Researcher: The target is an ASCH domain-containing protein from unclassified Elusimicrobiota, possibly just one domain of it. Its site spans helices, strands and loops, mixing aromatic and charged side chains.

Target sequence: MKRFRFGWYGDNGLGERMIQAILTGRKSATACPAYDPEDSALKAGDELQLVDKHGAERGRLVVTLVELRRFDSFDQALADKEGVTLSELKEKINFANGRQIRNDEEMCVVHFRVMRAMSGPART

Starting 67-residue minibinder: MDEAERAYERAERFMEATYGDPPEAVAELREQFRGPPPPGTFRERMEFFDLLMAELYQKLEERRRAQ

The predicted pose of the binder on its target:
């Protein structure tokens, strides 16, 4: 089972906010270059273990669709599933890639939904 | 500097263009984030971008209030 880990020590709570965005459905897709060695290997029906920076399981996801599409085909509908504007999504991808993605480059878009959320212990 | 340096410059220009603040404020944040980037996967670098955006926004708001 593949692990989707979010967060690192010193992330100022960002990892927790990303996990909550996934568990609430505000984030239901992730994009990467078609040559990415990790996320591009996912297939529809794959189960994902959502994990925090401590290695604790926070939920289970299922991949609902994996699509290959050109970078220039990205639109606001996809950006909405990432929880950002289209402009921000493209800049974030270029940042993460270390170079500007060409308009005709193939991207892998993984769509997922929550199968099960792991509620933390009740805390005040 | 190489591809990583260019990526940081693009992120900084996007943030400057989007939020419209003075070059000195952007340069300050650039200096803060010019240390070694977190190692990791593509997804982890996407997260780091989100942190950069959040930190820049917070610092720019603090600068505006201090005026």
């Amino acid at each position: 089972m593949k692990r989707f880990r979010f967060g690192w020590y010193g992330d100022n709570g960002l990892g927790e906010r990303m996990i909550q965005a996934i568990l609430t459905g505000r984030k239901s897709a992730t994009a990467c270059p078609a040559y990415d060695p990790e996320d591009s290997a996912l297939k529809a029906g794959d189960e994902l273990q959502l994990v925090d920076k401590h290695g604790a399981e926070r939920g289970r996801l299922v991949v609902t669709l994996v699509e290959l599409r050109r970078f220039d085909s990205f639109d606001q509908a996809l950006a909405d599933k990432e929880g950002v504007t289209l402009s921000e999504l493209k800049e974030k991808i270029n940042f993460a890639n270390g170079r500007q993605i060409r308009n005709d480059e193939e991207m892998c878009v993984v769509h997922f939904r929550v199968m099960r959320a792991m509620s933390g212990p009740a805390r005040t | 500097m190489d591809e990583a340096e260019r990526a940081y410059e693009r992120a900084e220009r996007f943030m400057e263009a989007t939020y419209g603040d003075p070059p000195e404020a952007v340069a300050e944040l650039r200096e803060q984030f010019r240390g070694p980037p977190p190692p990791g996967t593509f997804r982890e670098r996407m997260e780091f971008f989100d942190l950069l955006m959040a930190e820049l926004y917070q610092k720019l708001e603090e600068r505006r209030r201090a005026q």

Modeller: All structures and binding outcomes here are computational estimates, and none has been measured. The binder starts out docked mainly through helix 3, with help from helix 1. Each mutant is compared with the parent sequence, meaning the best design so far.

Researcher: Would ordering F14K with M46L give me a better binder?

Modeller: No, a worse one is predicted, and the pose shifts. On binder helix 1, Phe14 lies against target Ser87, Glu88 and Glu91, whereas lysine finds no lasting partner. Binder Leu46 keeps methionine's contacts with target Lys92, Ile93 and Ala96, so the lost ring is the likelier cause.

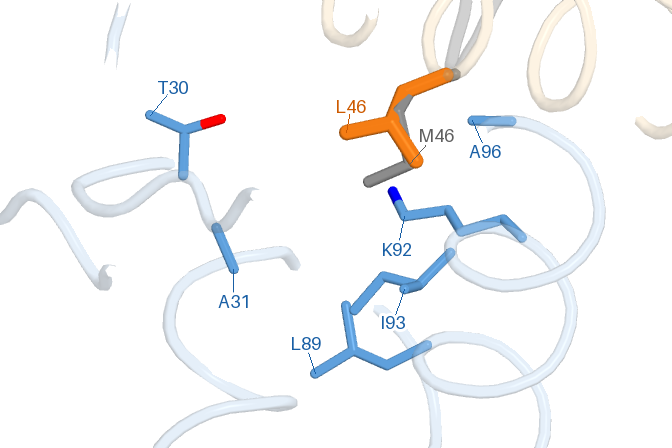
M46L beside target Lys92, Ile93 and Ala96, with the old side chain gray, the new one orange and target residues blue. In every panel, a dashed line is a polar contact in that particular model; the text counts only contacts that most of the models share.

Researcher: Do R10M, M46E, D50L and A54E undermine what the parent sequence does well?

Modeller: No, they build on its predicted binding, and all four carry forward. Binder Met10 settles against target Asn94 and Phe95, where arginine only skimmed the surface. On binder helix 3, Glu46 takes over the salt bridge to target Lys92 from Asp50, despite lying near target Glu82. Binder Leu50 now rests on that lysine and removes a negative charge near target Glu88. Binder Glu54 adds a bridge to target Arg17. Better charge pairing plausibly contributes, though no edit is isolated.

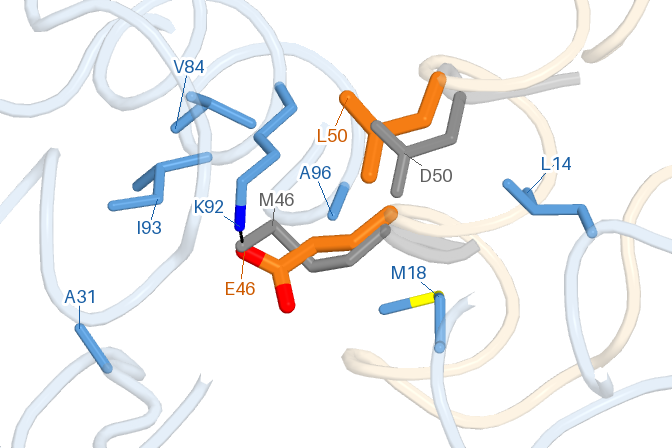
M46E and D50L with target Val84, Lys92 and Ala96.

Researcher: In the model, do E47M and E55V tighten or loosen the complex?

Modeller: They loosen the modelled complex. Binder Met47 stays against target Phe6, Trp8 and Met18 and adds Leu14, but gives up glutamate's hydrogen bond to the target's Gly7 backbone. Binder Val55 cannot keep the hydrogen bond to target Asn12, and binder Arg6 loses hold of target Phe95. Either edit could be responsible.

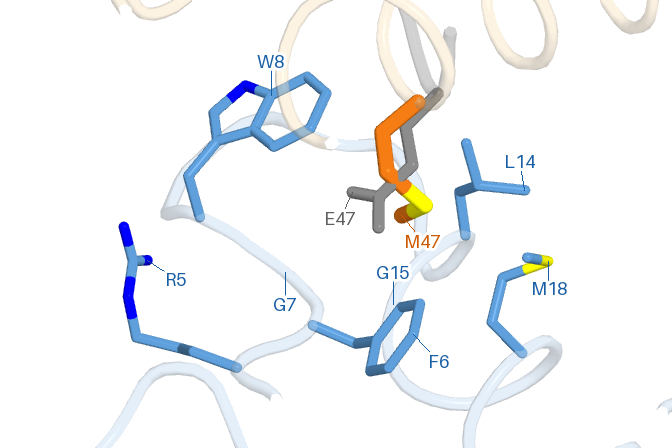
E47M among target Phe6, Gly7, Trp8, Leu14 and Met18.

Researcher: Is complex formation favoured or disfavoured by F42S, E44L, R45M and E46Q?

Modeller: Strongly disfavoured in the prediction, with no reliable binding arrangement. In the parent sequence, Phe42 nestles among target Cys32, Pro33, Ile93, Ala96 and Asn97. Serine is probably too small to fill that space, and a neutral Gln46 on the binder cannot form the salt bridge to target Lys92.

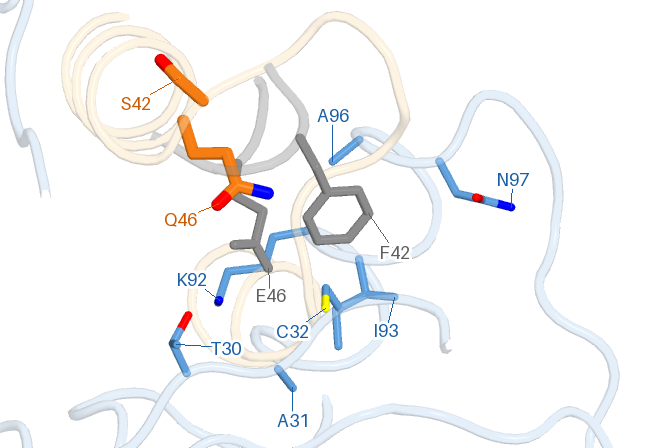
F42S and E46Q overlaid on the parent pose, near target Cys32, Lys92 and Ile93.

Researcher: Does the mutant with R43K and E54D still hold onto the target as well?

Modeller: No, it is expected to hold on far less well, and its placement is uncertain. Binder Arg43 lies against target Phe4 and Phe6 while pairing with Asp39, and binder Glu54 pairs with target Arg17. Both edits preserve charge, which suggests that reach or shape matters at one or both positions.

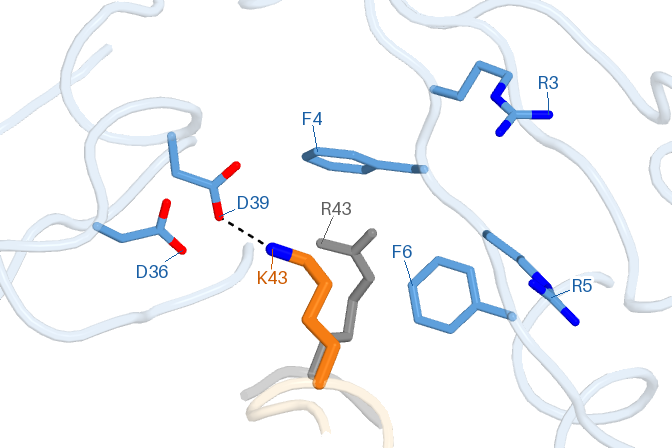
R43K beside target Phe4, Phe6 and Asp39.

Researcher: With E3H, E46H, F48Y and F49H, does the mutant bind more or less avidly?

Modeller: Less avidly, by prediction, and in a shifted pose. Binder His3 and His46 gain hydrogen bonds to target Ala96 and Asn97 respectively, but the bridge to target Lys92 goes. Binder Tyr48 loses target Phe95, as do binder Arg6 and Met10, while binder His49 loses target Glu91 and Lys92. The new polar contacts apparently fail to compensate.

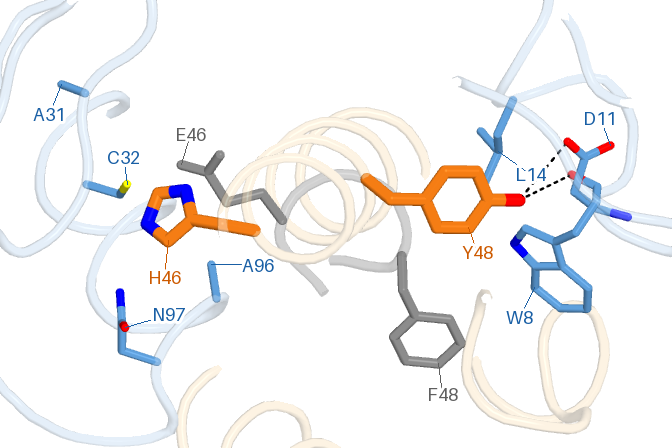
E46H and F48Y with target Trp8, Cys32, Ala96 and Asn97.

Researcher: Would I get a better binder from R43V, E44V, E47L and L50F?

Modeller: No, a far worse one is predicted, without a trustworthy pose. Three charged residues on binder helix 3 turn hydrophobic, and a bulkier ring replaces the leucine against target Lys92. Losing binder Arg43's bridge to target Asp39 is one plausible cause.

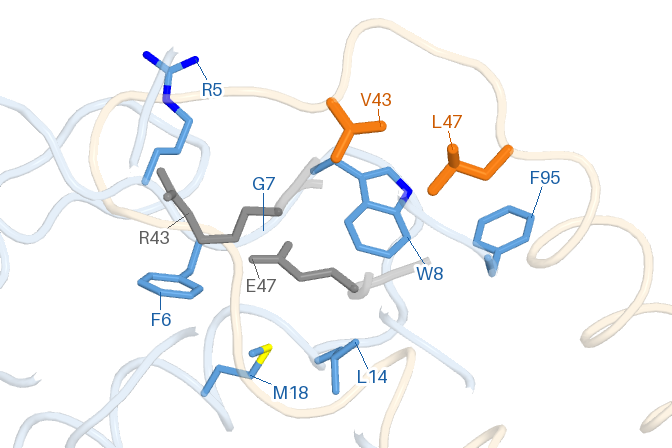
E47L and R43V overlaid on the parent pose, near target Phe6, Gly7 and Trp8.

Researcher: Do A7E and R13K undermine the existing interface?

Modeller: Yes, predicted binding weakens. Binder Glu7 touches target Phe95 as alanine did, and binder position 13 has no stable contact either way. However, binder Arg6 loses target Phe95 and binder Phe48 loses target Trp8. A larger, charged side chain beside the target's Phe95 ring may unsettle this packing.

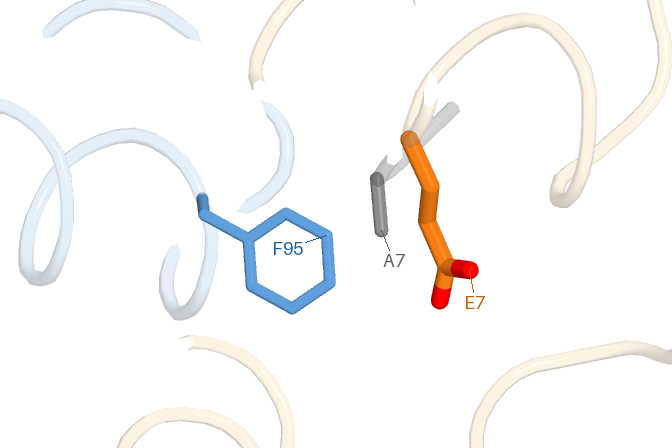
A7E beside target Phe95.

Researcher: Is the complex tighter or looser with A7G, P36I, R45K and E47M?

Modeller: Tighter in the model, so this becomes the parent sequence. Binder Met47 sits among target Phe6, Trp8, Leu14 and Met18, a hydrophobic patch that should suit a flexible, nonpolar chain. Binder Lys45 stays against target Phe95 and Ala96 but drops a backbone hydrogen bond, while binder Gly7 and loop residue Ile36 only graze the target. E47M now appears in both a loss and a gain, casting suspicion on its earlier companion, E55V.

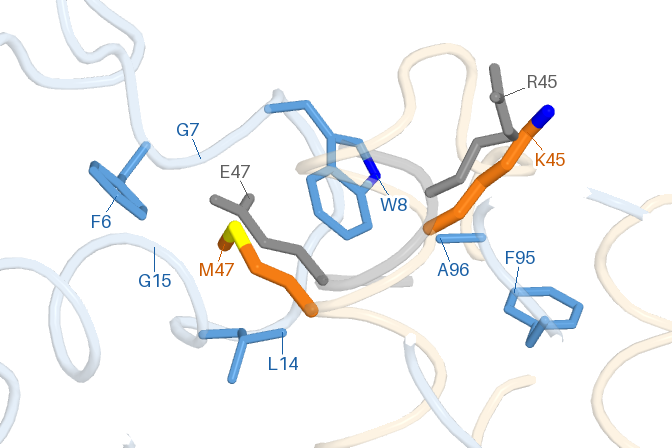
E47M and R45K with target Phe6, Trp8, Leu14, Phe95 and Ala96.

Researcher: Do I36T, P37Q and F49Q favour or disfavour complex formation?

Modeller: They heavily disfavour it in the model, which finds no dependable pose. The two binder loop positions have little or no target contact, but binder Phe49 lies against target Glu91, Lys92 and Phe95. Replacing that broad ring with a polar amide probably costs packing, though altered loop geometry could contribute.

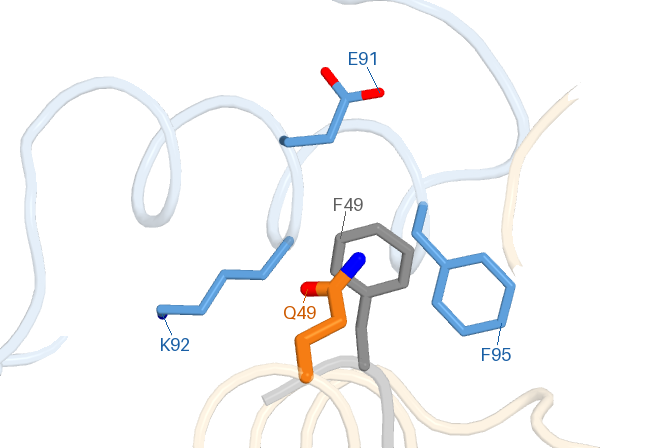
F49Q overlaid on the parent pose, beside target Glu91, Lys92 and Phe95.

Researcher: Does the binder hold on as well with E3M, R6M, F33A and F42I?

Modeller: No, its predicted hold is much weaker, and its position is unresolved. Methionine's side chain cannot hydrogen-bond like binder Arg6's, which threatens the link to the target's Phe95 backbone. Branched isoleucine may fit poorly by target Cys32 and Pro33. Both mutants replacing binder Phe42 fare badly, though each carries other edits.

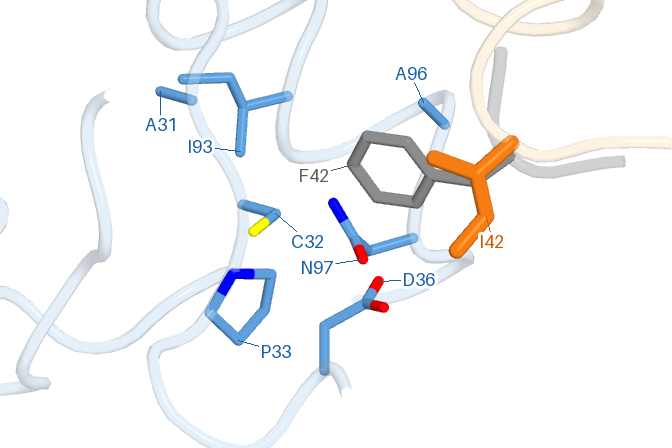
F42I among target Cys32, Pro33, Ile93, Ala96 and Asn97.

Researcher: Is binding more or less avid with R6V, G7H, F33N and E46Q?

Modeller: Far less avid, as computed. Binder His7 takes over the contacts with target Phe95 that are lost when Arg6 becomes valine. Binder Gln46 hydrogen-bonds to target Lys92 and the Ala31 backbone instead of forming a salt bridge. That lost charge pair may matter, but the contacts do not fully explain so large a drop.

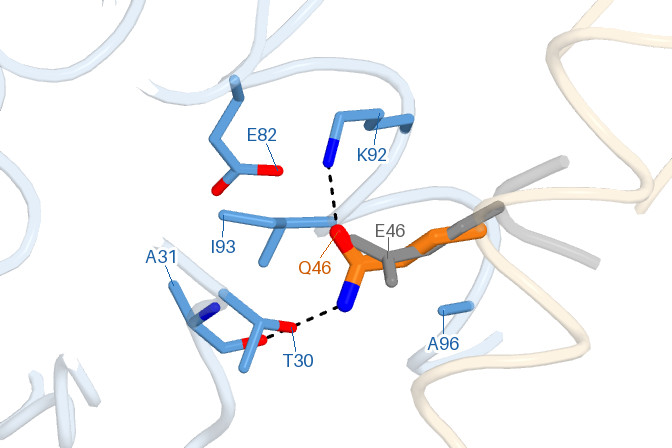
E46Q near target Ala31, Glu82 and Lys92.

Researcher: Would ordering P23R with M53L improve on what I have?

Modeller: Yes, a better binder is predicted, and both edits are kept. Position 23 on binder helix 2 has no persistent target contact, and binder position 53 only brushes target Glu88 before and after. The contacts leave this gain unexplained.

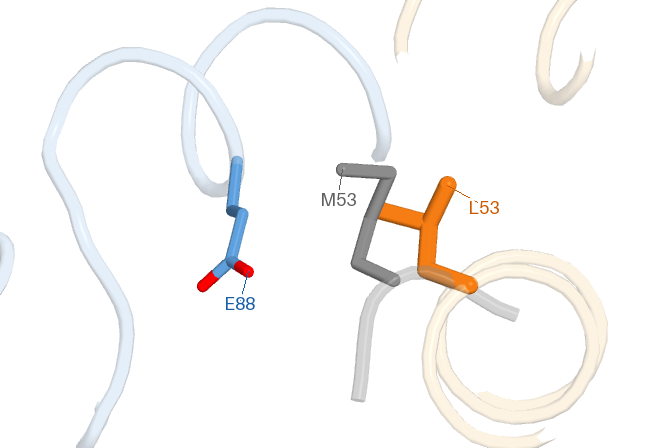
M53L near target Glu88.

Researcher: Do R43M, F48D, F49Y and E54L undermine the parent sequence's strengths?

Modeller: Yes, severely in the prediction, leaving no credible pose. The edits remove the binder's charged partners for target Asp39 and Arg17. They also put a carboxylate where binder Phe48 meets target Trp8 and Phe95, probably a poor match for those aromatic rings.

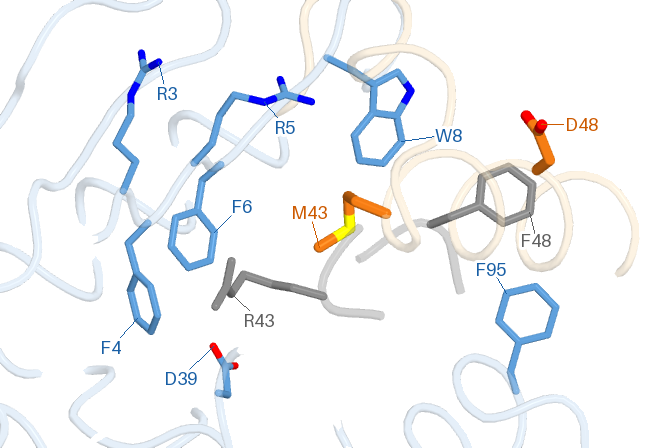
R43M and F48D overlaid on the parent pose, with target Phe6, Trp8, Asp39 and Phe95.

Researcher: Do E44Y and M47N tighten or loosen the complex?

Modeller: They greatly loosen the modelled complex, and no clear arrangement emerges. Binder Glu44 scarcely reaches target Trp8, whereas binder Met47 occupies the hydrophobic patch around it. Short, polar asparagine likely suits that patch poorly, although the added tyrosine could also interfere.

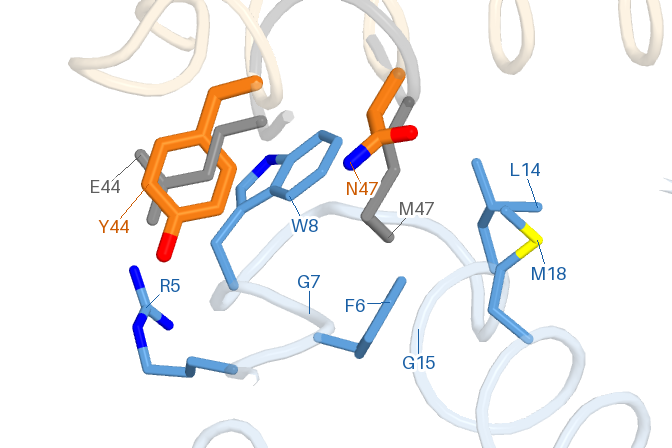
M47N and E44Y overlaid on the parent pose, near target Phe6, Trp8, Leu14 and Met18.

Researcher: Is complex formation favoured or disfavoured by F14D, F49Y, L51F and E55V?

Modeller: Strongly disfavoured, the model says. Binder Asp14 replaces ring packing with a negative charge near target Glu88, and binder Val55 again loses target Asn12. Binder Phe51 keeps target Leu14 but loses Asp11, while binder Tyr49 retains phenylalanine's partners. Repulsion, reduced packing and the missing hydrogen bond probably add up.

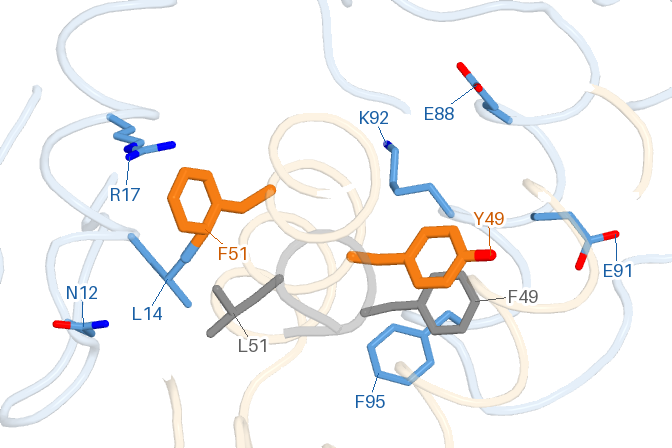
L51F and F49Y with target Leu14, Glu91, Lys92 and Phe95.

Researcher: Does the mutant with D2T, E3V and Y57R hold onto the target as well as before?

Modeller: Yes, and it is predicted to hold on even better, so these edits stay. Binder Arg57 forms a salt bridge with target Glu88, where tyrosine had no regular partner. Binder Val3 rests on target Phe95, which glutamate hardly reached, and binder Thr2 makes no lasting contact. Either new interaction could account for the gain.

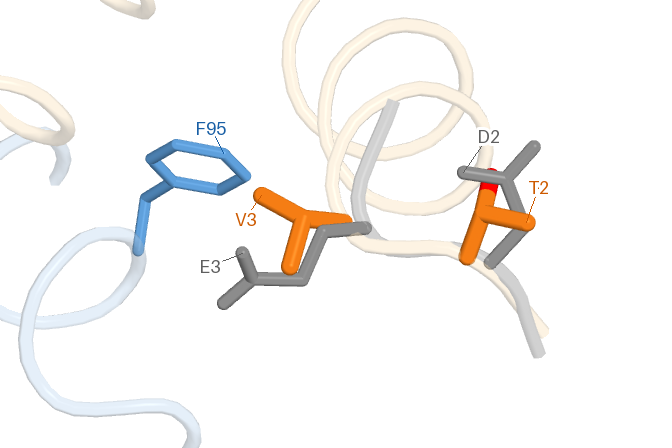
E3V and D2T with target Phe95.

Researcher: Which design is best overall?

Modeller: That mutant, which is predicted to bind far better than the starting design.

Its sequence is: MTVAERGYEMAERFMEATYGDPREAVAELREQFRGIPPPGTFREKEMFFLLLLEELRQKLEERRRAQ

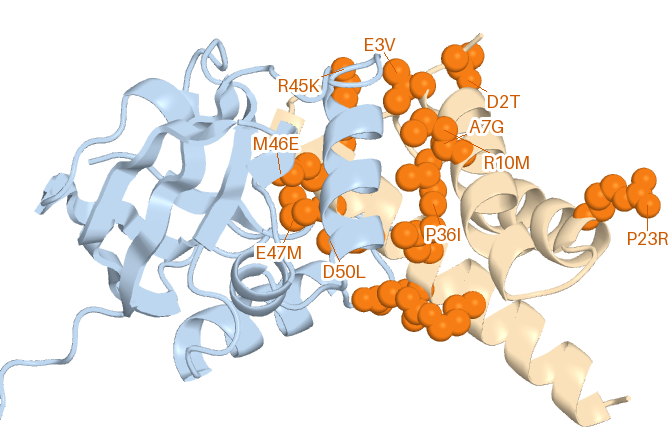
The whole final complex, with the target pale blue, the binder pale orange and side chains that differ from the start as orange spheres.

Researcher: What does this target want from a binder?

Modeller: Because the edits come in groups, individual preferences are inferences. The predictions favour a hydrophobic face on binder helix 3: Phe42 by target Cys32 and Pro33, Met47 by target Phe6 and Trp8, Phe48 and Phe49 around target Phe95, and Leu50 and Leu51 by target Lys92 and Leu14 respectively. From binder helix 1, they favour Val3, Arg6 and Met10 around target Phe95, a small residue at position 7, and Phe14 against target Glu88 and Glu91.

Around that core, they favour matched polar partners: binder Arg43 with target Asp39, binder Glu46 with target Lys92, binder Glu54 with target Arg17, binder Glu55 with target Asn12, and binder Arg57 with target Glu88. They disfavour making the interface phenylalanines small or polar, placing an acid beside target Glu88, and removing or shortening the side chains in those pairs, even when the charge stays the same.